# A nanobody against archaeal Gar1

The target was Gar1, a protein of the archaeal H/ACA RNA-protein complex: MKTVGVLTAISRRGELIVKLKEEYRGEKVAFDFRGTPVGEVRRVTGPVNSPYLILRCLLKDPNQLNRLLGRELFLGPESVKRRRVRRKLKESERDGRRRL

The binder began as this nanobody: EVQLVESGGGLVRAGGSLRLSCAASLRNPEIVIFRRGWFRQDPGKEREFVAAISWFADFTSYPDSVKGRFTISKDNARNAVYLQMNNLKPEDTAVYYCAVKGYILPLGEEKDYWGQGTQVTVSS

Predicted structure:
């Protein structure tokens, strides 16, 4: 089971504000739809069943970041081995000669 | 750190099929493996991308040379990735390498980890 949130805002200090539709399970990194790391979780606030995550931004290019506003981000991995891995979804990358 | 073990290579006739497997073992909890894939290499040539899959998003990627014939898949419970290769051609003959990309916490870098490779030989 994957944890999904929406990038709702970017703070004046450049932090990513991500709203989860479910409870936070201790994931430390957020990824875009291609699987690229975009943020590290720093704080959790708001309701337990639908919190906001405050992330340090890992992206340097403001255009790349702006294109993610309003989009889904994917969190992982769940905190700790106690939770069993759930089914996963596929990821595609089109460039045939790029590094992995 | 990260160890990758490929299996499933071998000799097969053109038109045949093989399924490659790659199991990952991880001894450092601060490494987040977020992308996995397969590359192949003929002697004397550059390593060629074959397939990739994200671990936390729903994306797969293939070059035109294998699209429609090869399928990458994953099993989170076994921490494994697979490559189903159908309708194999002599041109597919190569050493196939499993690779993963990790993000190293807390403020770490991205790093690639490679397996030792498994030989696939497709005869006419």
């Amino acid at each position: 089971m994957k944890t999904v949130g929406v990038l709702t805002a970017i703070s004046r200090r450049g932090e990513l504000i991500v709203k989860l539709k479910e409870e936070y399970r201790g994931e430390k990194v957020a990824f875009d739809f291609r699987g690229t790391p975009v943020g590290e979780v720093r704080r959790v606030t708001g309701p337990v069943n639908s919190p906001y995550l405050i992330l340090r931004c890992l992206l340097k290019d403001p255009n790349q970041l702006n294109r993610l506003l309003g989009r889904e981000l994917f969190l992982g991995p769940e905190s700790v081995k106690r939770r069993r891995v759930r089914r996963k979804l596929k990821e595609s990358e089109r460039d045939g000669r790029r590094r992995l | 750190e990260v160890q990758l073990v490929e299996s499933g290579g071998g000799l097969v006739r053109a038109g045949g099929s093989l399924r490659l497997s790659c199991a990952a073992s991880l001894r450092n909890p601060e490494i987040v493996i977020f992308r996995r894939g397969w590359f192949r290499q003929d002697p004397g040539k550059e390593r060629e991308f074959v397939a990739a899959i994200s671990w936390f998003a729903d994306f797969t990627s293939y070059p035109d040379s294998v699209k429609g014939r090869f399928t990458i898949s994953k099993d989170n419970a076994r921490n494994a990735v697979y490559l189903q290769m159908n309708n194999l051609k002599p041109e597919d003959t190569a050493v196939y390498y499993c690779a993963v990309k990790g993000y190293i916490l807390p403020l770490g870098e991205e790093k690639d980890y490679w397996g030792q490779g498994t030989q696939v030989t497709v005869s006419s």

The site on Gar1 combined strand residues, including K28, V29, F31, E40 and G76, with loop residues such as D32 through P37, L58 and P77. Numbering runs sequentially along each chain, not by an antibody scheme. Every structure and binding effect described here was predicted by computation, and none was measured. Each round made one change to the parent, the best design up to that point.

## Contacts in CDR3 and CDR1

Round 1 changed Y to H at position 103 in CDR3, where the tyrosine lay against target V29, P37, E40 and L58 and hydrogen-bonded to E40. The modelled interaction got much weaker. No reliable pose emerged, but the smaller, more polar histidine probably could not both cover the hydrophobic patch and reach the glutamate.

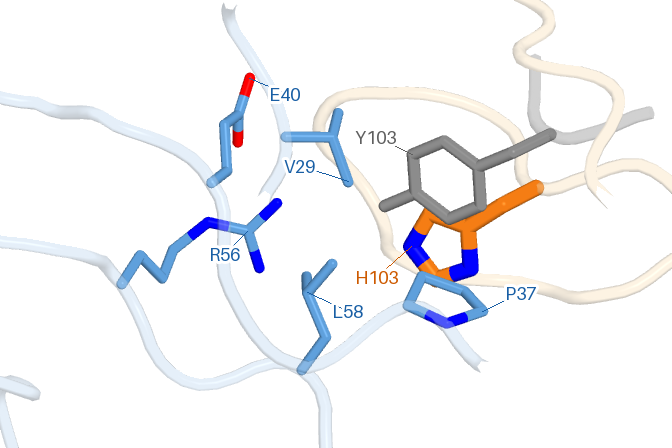
Y to H at position 103 near target V29, P37, E40 and L58, with the old side chain gray, the new one orange and target residues blue. Dashes in these pictures mark polar contacts in a single prediction; only those that persist from model to model count as bonds in the text.

In CDR1, binder R35 hydrogen-bonded to the backbone of target R34. Round 2 tried R to A at position 35, and the modelled interaction became far weaker. The variant's placement was uncertain, though the loss plausibly reflected a methyl group's inability to donate that bond.

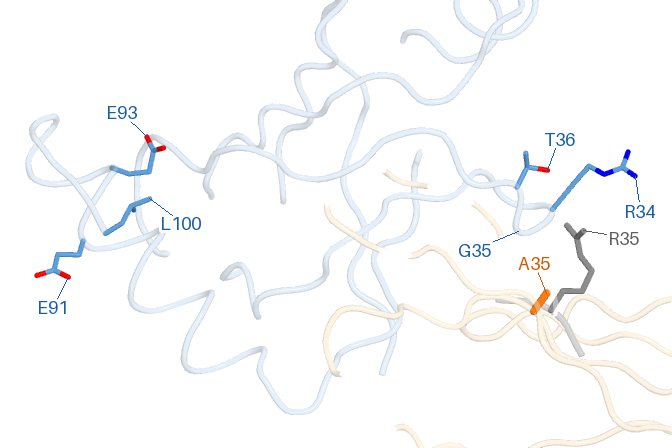
R to A at position 35, with target R34, G35 and T36.

## Loop positions around the contacts

Round 3 changed G to E at position 37, a CDR1 residue with no consistent target contact. The modelled interaction weakened sharply, leaving no dependable pose. Contacts did not explain this; a side chain may have crowded the nanobody's own structure.

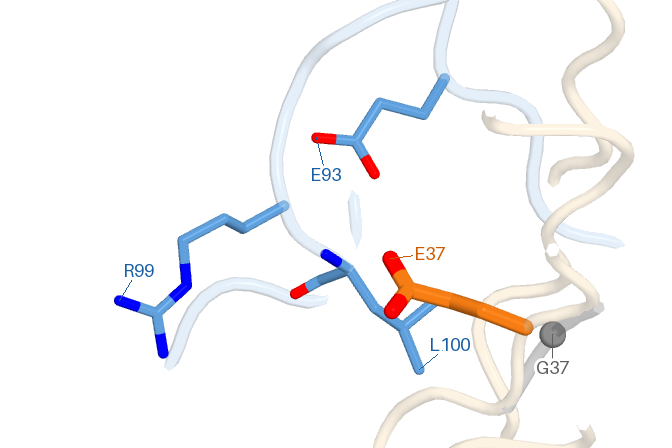
G to E at position 37, overlaid on the parent's pose near target E93, R99 and L100.

Binder L107 in CDR3 also lacked a steady partner on Gar1. With L to D at position 107 in round 4, the modelled interaction got much weaker. The complex was not reliably placed, so a role for leucine in supporting the loop was only a guess.

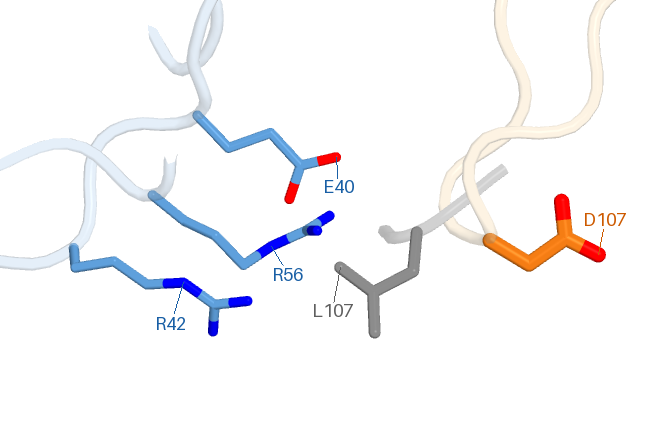
L to D at position 107, overlaid on the parent's pose near target E40, R42 and R56.

Round 5 changed S to G at position 61, where the CDR2 serine made no lasting target contact. A far weaker modelled interaction followed, with no trustworthy pose. Glycine may have loosened the local backbone, but the contacts gave no explanation.

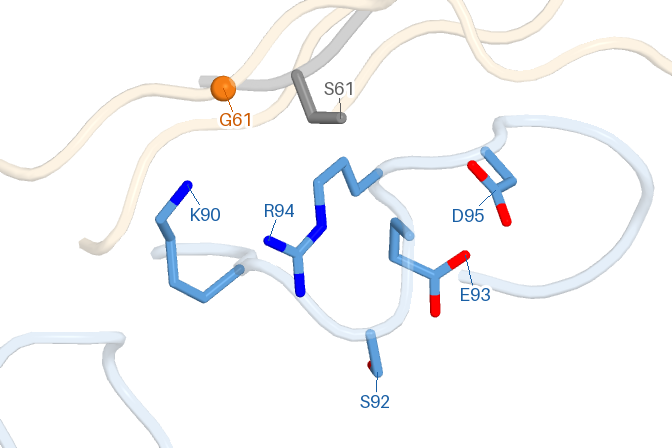
S to G at position 61, with target K90, S92, E93 and R94.

Round 6 returned to the CDR3 leucine that lacked a regular target partner, with L to I at position 107. The modelled interaction was much weaker and the pose uncertain. Since aspartate and isoleucine both fared badly, leucine's particular shape may have mattered beyond its hydrophobicity.

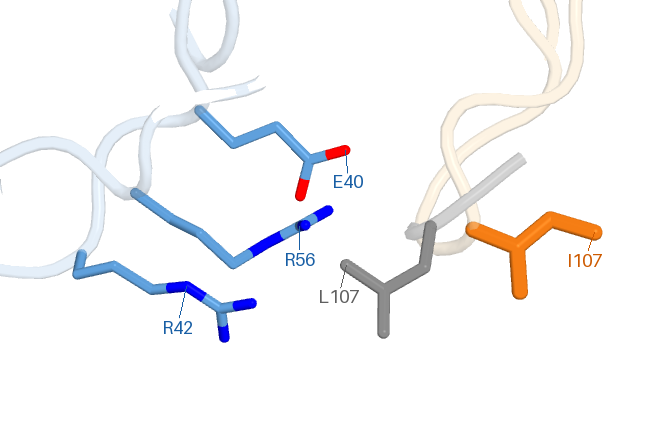
L to I at position 107, overlaid on the parent's pose near target E40, R42 and R56.

## The CDR2 rings and CDR1

Binder F56 rested on target F31, G76 and P77. Round 7 made the change F to I at position 56, which weakened the modelled interaction. New contacts could not be assigned with confidence, but a branched side chain probably matched this surface less well than a flat ring.

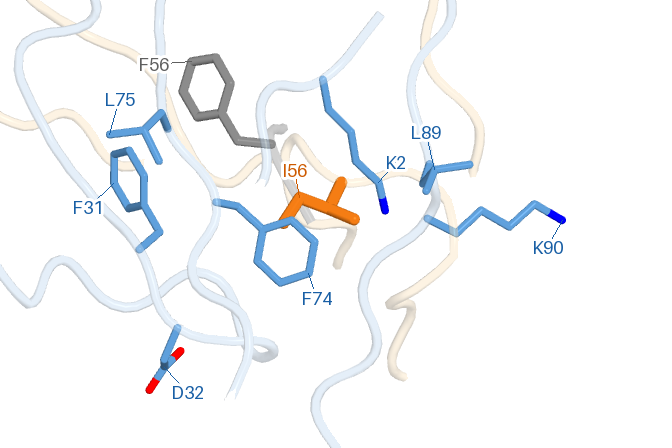
F to I at position 56, overlaid on the parent's pose near target K2, F31 and F74.

Round 8 changed F to R at position 59, replacing a ring that lay against target F33 and R34. The modelled interaction got far weaker, and no clear pose remained. Arginine likely sacrificed aromatic packing while bringing positive charge toward target R34.

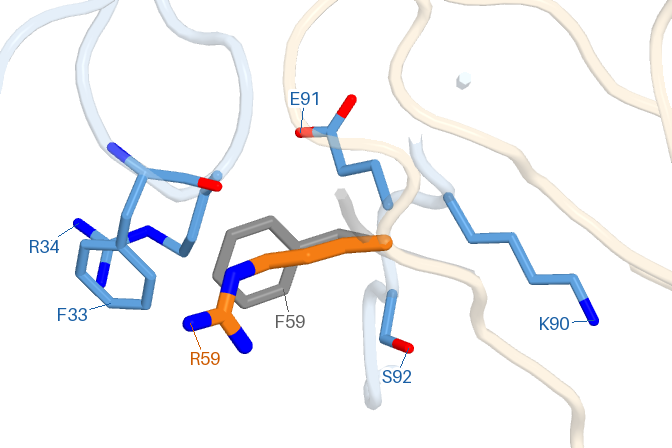
F to R at position 59, overlaid on the parent's pose near target F33 and R34.

In round 9, R to N at position 35 replaced the arginine bonded to the backbone of target R34. The result was a much weaker modelled interaction without a reliable pose. Asparagine can donate hydrogen bonds, so this and the alanine result suggested a need for arginine's reach or charge.

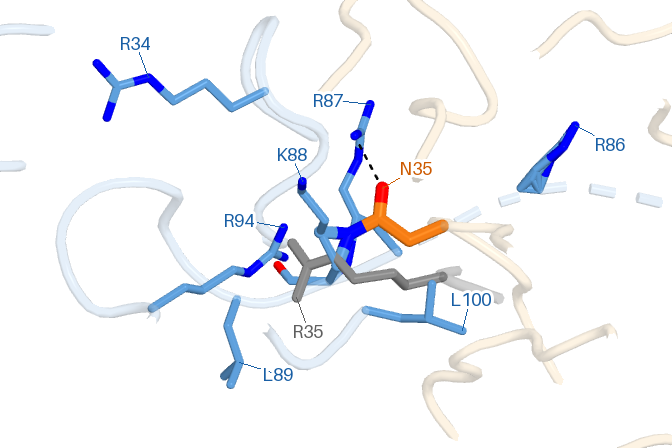
R to N at position 35, with target R34, R86, R94 and L100.

Round 10 tried G to N at position 37, where glycine had no stable contact with Gar1. The modelled interaction weakened greatly and the pose was unclear. A neutral side chain had now done as poorly as an acidic one, hinting at limited room or a backbone shape that favored glycine.

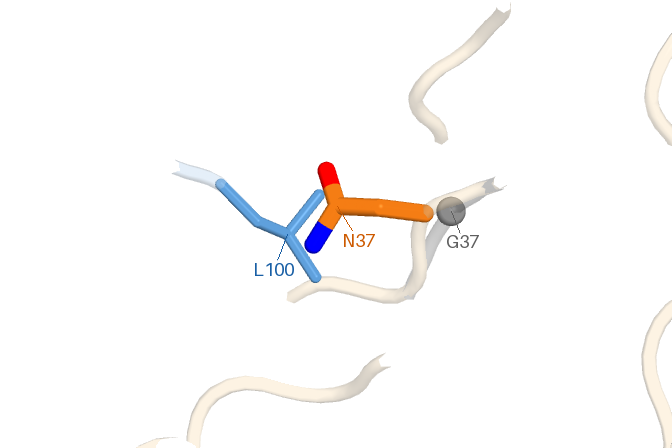
G to N at position 37, overlaid on the parent's pose near target L100.

## The CDR3 backbone and CDR2 position 56

Round 11 changed D to G at position 112, a CDR3 residue without a steady target contact. The modelled interaction got stronger, and this variant became the parent. The pose shifted, with G112 only grazing target R94. So slight a contact hardly explained the gain; removing a charge or freeing the backbone may have let the loop settle differently.

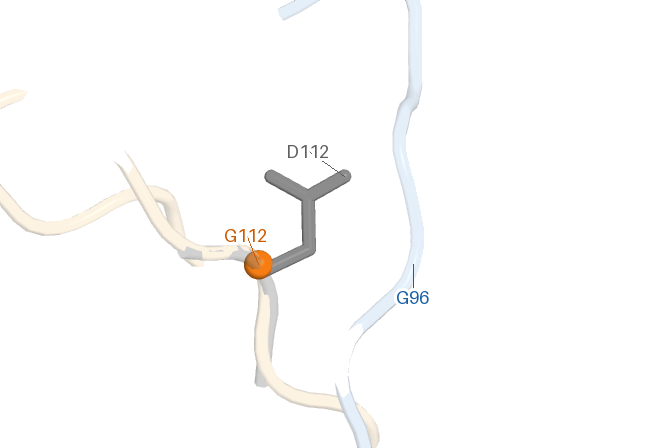
D to G at position 112 near target G96, with the old binder overlaid on the new pose.

Round 12 applied F to A at position 56, removing the ring that met target F31, G76 and P77. Relative to the new parent, the modelled interaction was far weaker. No pose was dependable, but alanine presumably left most of that surface uncovered.

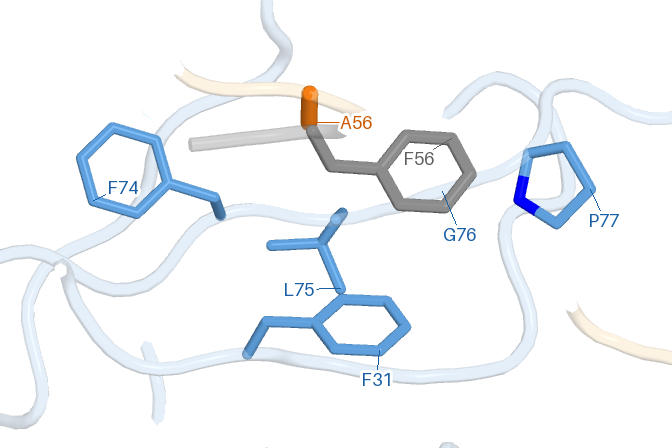
F to A at position 56, overlaid on the parent's pose near target F31, G76 and P77.

Round 13 altered the same ring on the same patch, with F to Y at position 56. The modelled interaction strengthened, and the change was carried forward. Y56 still met target F31, G76 and P77, but the pose moved, and packing was lost between binder K101 and target L100 and between binder Y103 and target E40. Keeping the ring probably preserved the fit, although no new hydrogen bond appeared to explain the hydroxyl's benefit.

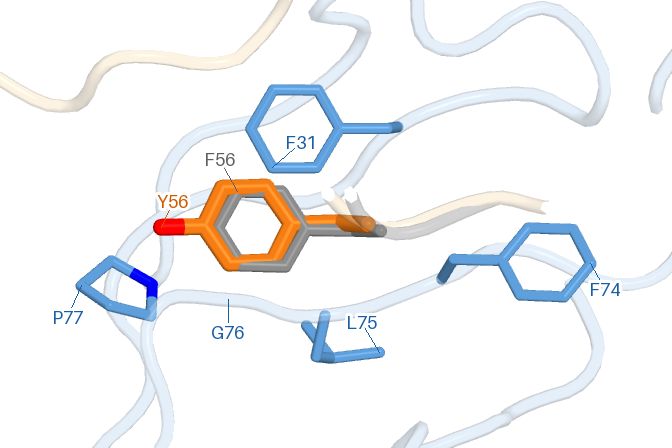
F to Y at position 56, with target F31, G76 and P77.

Binder P106 in CDR3 only brushed target E40 and R56. Round 14 changed P to G at position 106, giving a stronger modelled interaction and a new parent. The G106 backbone hydrogen-bonded to target E40, plausibly because glycine offers the amide hydrogen and flexibility that proline lacks. Binder Y103 regained its packing against that glutamate, and binder S54 bonded to the backbone of target R34, while binder A57 left target F74.

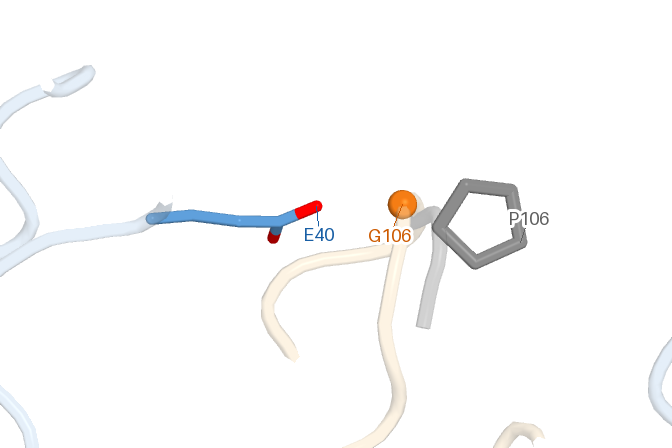
P to G at position 106 near target E40, with the old binder overlaid on the new pose.

## Side chains across the three loops

Round 15 changed F to Y at position 34, where the CDR1 ring touched target F31 and P37. The modelled interaction stayed about the same, so the parent was kept. Y34 held both contacts, suggesting that the ring did the work, and a new contact between binder A99 and target L100 brought no evident benefit.

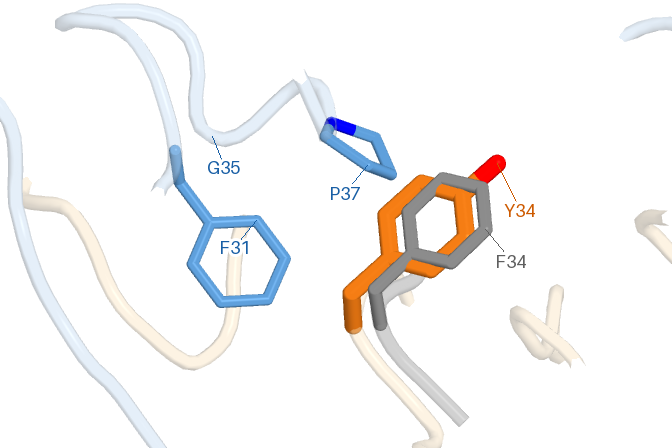
F to Y at position 34, with target F31, G35 and P37.

In round 16, F to Y at position 59 modified the ring lying on target F33 and R34. The modelled interaction was essentially unchanged, and the parent stood. Y59 kept those partners, though binder S54 lost its bond to target R34. Set beside the arginine result, this suggested that either ring suited the position.

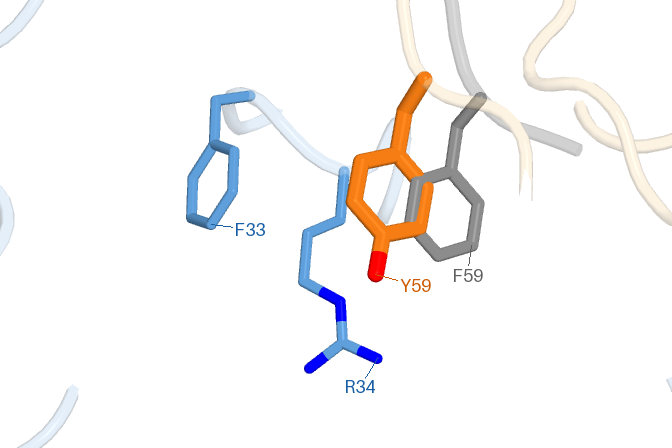
F to Y at position 59, with target F33 and R34.

Binder L105 sat against target K28 and E40. Round 17 tried L to F at position 105; the modelled interaction got weaker, and leucine stayed. F105 touched the same residues, while binder A57 regained target F74 and binder S54 lost its hydrogen bond. The bulkier ring may have nudged the interface into a poorer fit.

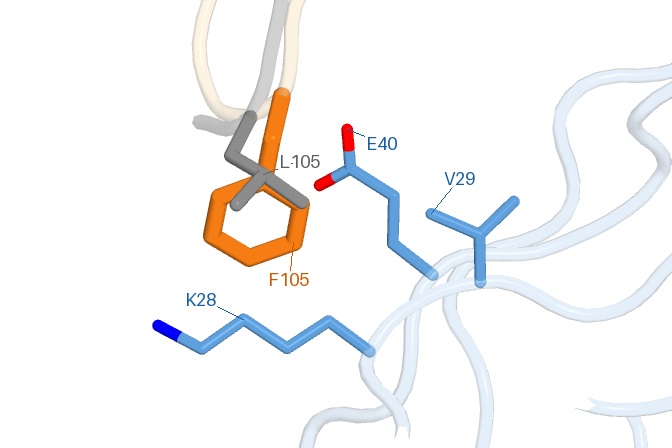
L to F at position 105, with target K28, V29 and E40.

Round 18 changed K to W at position 101, which had no persistent target contact in this parent. The modelled interaction held roughly level, and the change was dropped. W101 found no steady partner either, probably explaining the tolerance. Again, binder A57 gained target F74 as the bond from binder S54 disappeared.

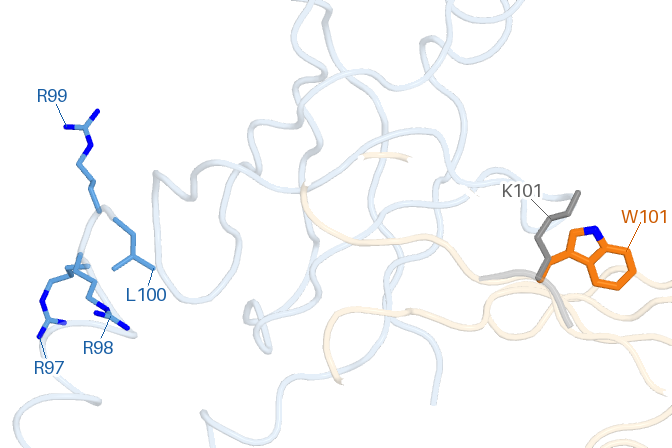
K to W at position 101, with target R97, R98, R99 and L100.

Round 19 changed Y to S at position 56, where tyrosine covered target F31, G76 and P77. The modelled interaction became much weaker, and the parent was retained. In a shifted pose, S56 touched target K2, and binder W55 met target K2, F31 and L75. Binder S54 lost its hydrogen bond, and binder Y103 left target P37. As with isoleucine and alanine, the missing ring was the likely cause.

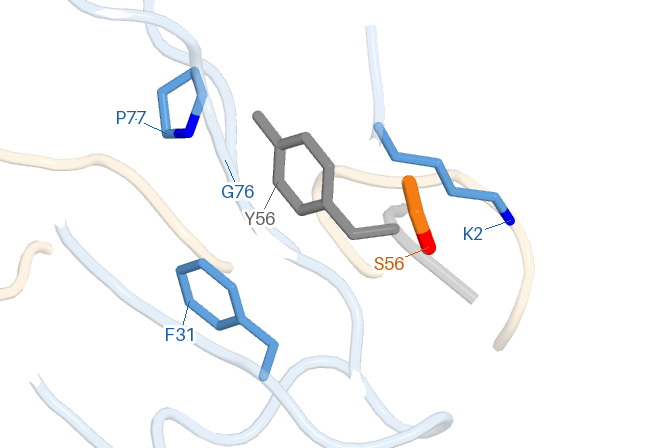
Y to S at position 56, with target K2, F31, G76 and P77.

## The whole interface

The best design combined D to G at position 112, F to Y at position 56 and P to G at position 106. Its modelled interaction was far stronger than the starting design's, and its interface was predicted with confidence.

Its sequence was: EVQLVESGGGLVRAGGSLRLSCAASLRNPEIVIFRRGWFRQDPGKEREFVAAISWYADFTSYPDSVKGRFTISKDNARNAVYLQMNNLKPEDTAVYYCAVKGYILGLGEEKGYWGQGTQVTVSS

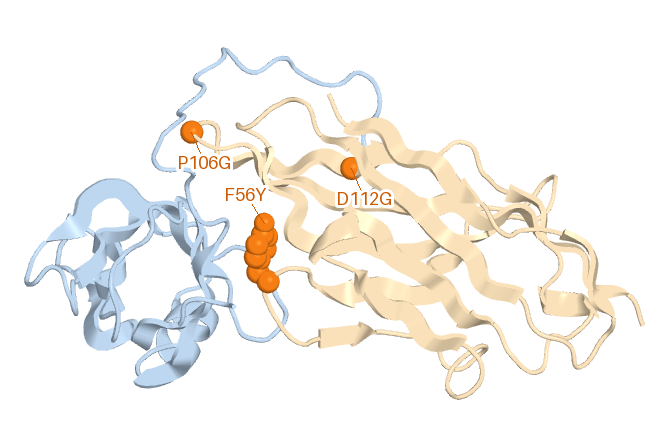
The final complex, with Gar1 pale blue, the binder pale orange and the side chains that differ from the start as orange spheres.

The predictions favored aromatic rings over Gar1's hydrophobic surface: tyrosine at binder position 56 against target F31, G76 and P77, and phenylalanine or tyrosine at binder positions 34 and 59. Binder Y103 covered target V29, P37 and L58 while hydrogen-bonding to target E40. Around that glutamate, the models preferred leucine at binder position 105 and glycine at 106.

They also favored arginine at binder position 35, which in the final complex bonded to target T36 and the backbone of target R34, and glycine over aspartate at binder position 112. Binder V32 on target P77, the hydrogen bond from binder S54 and a salt bridge from binder D58 to target K2 completed the interface, though those positions were never varied.

The changes to avoid, by these predictions, were removing the rings at binder positions 56 and 59, shortening R35, placing histidine at 103 and placing phenylalanine at 105. The models also favored leaving binder G37, S61 and L107 alone, even though none made steady contact with Gar1.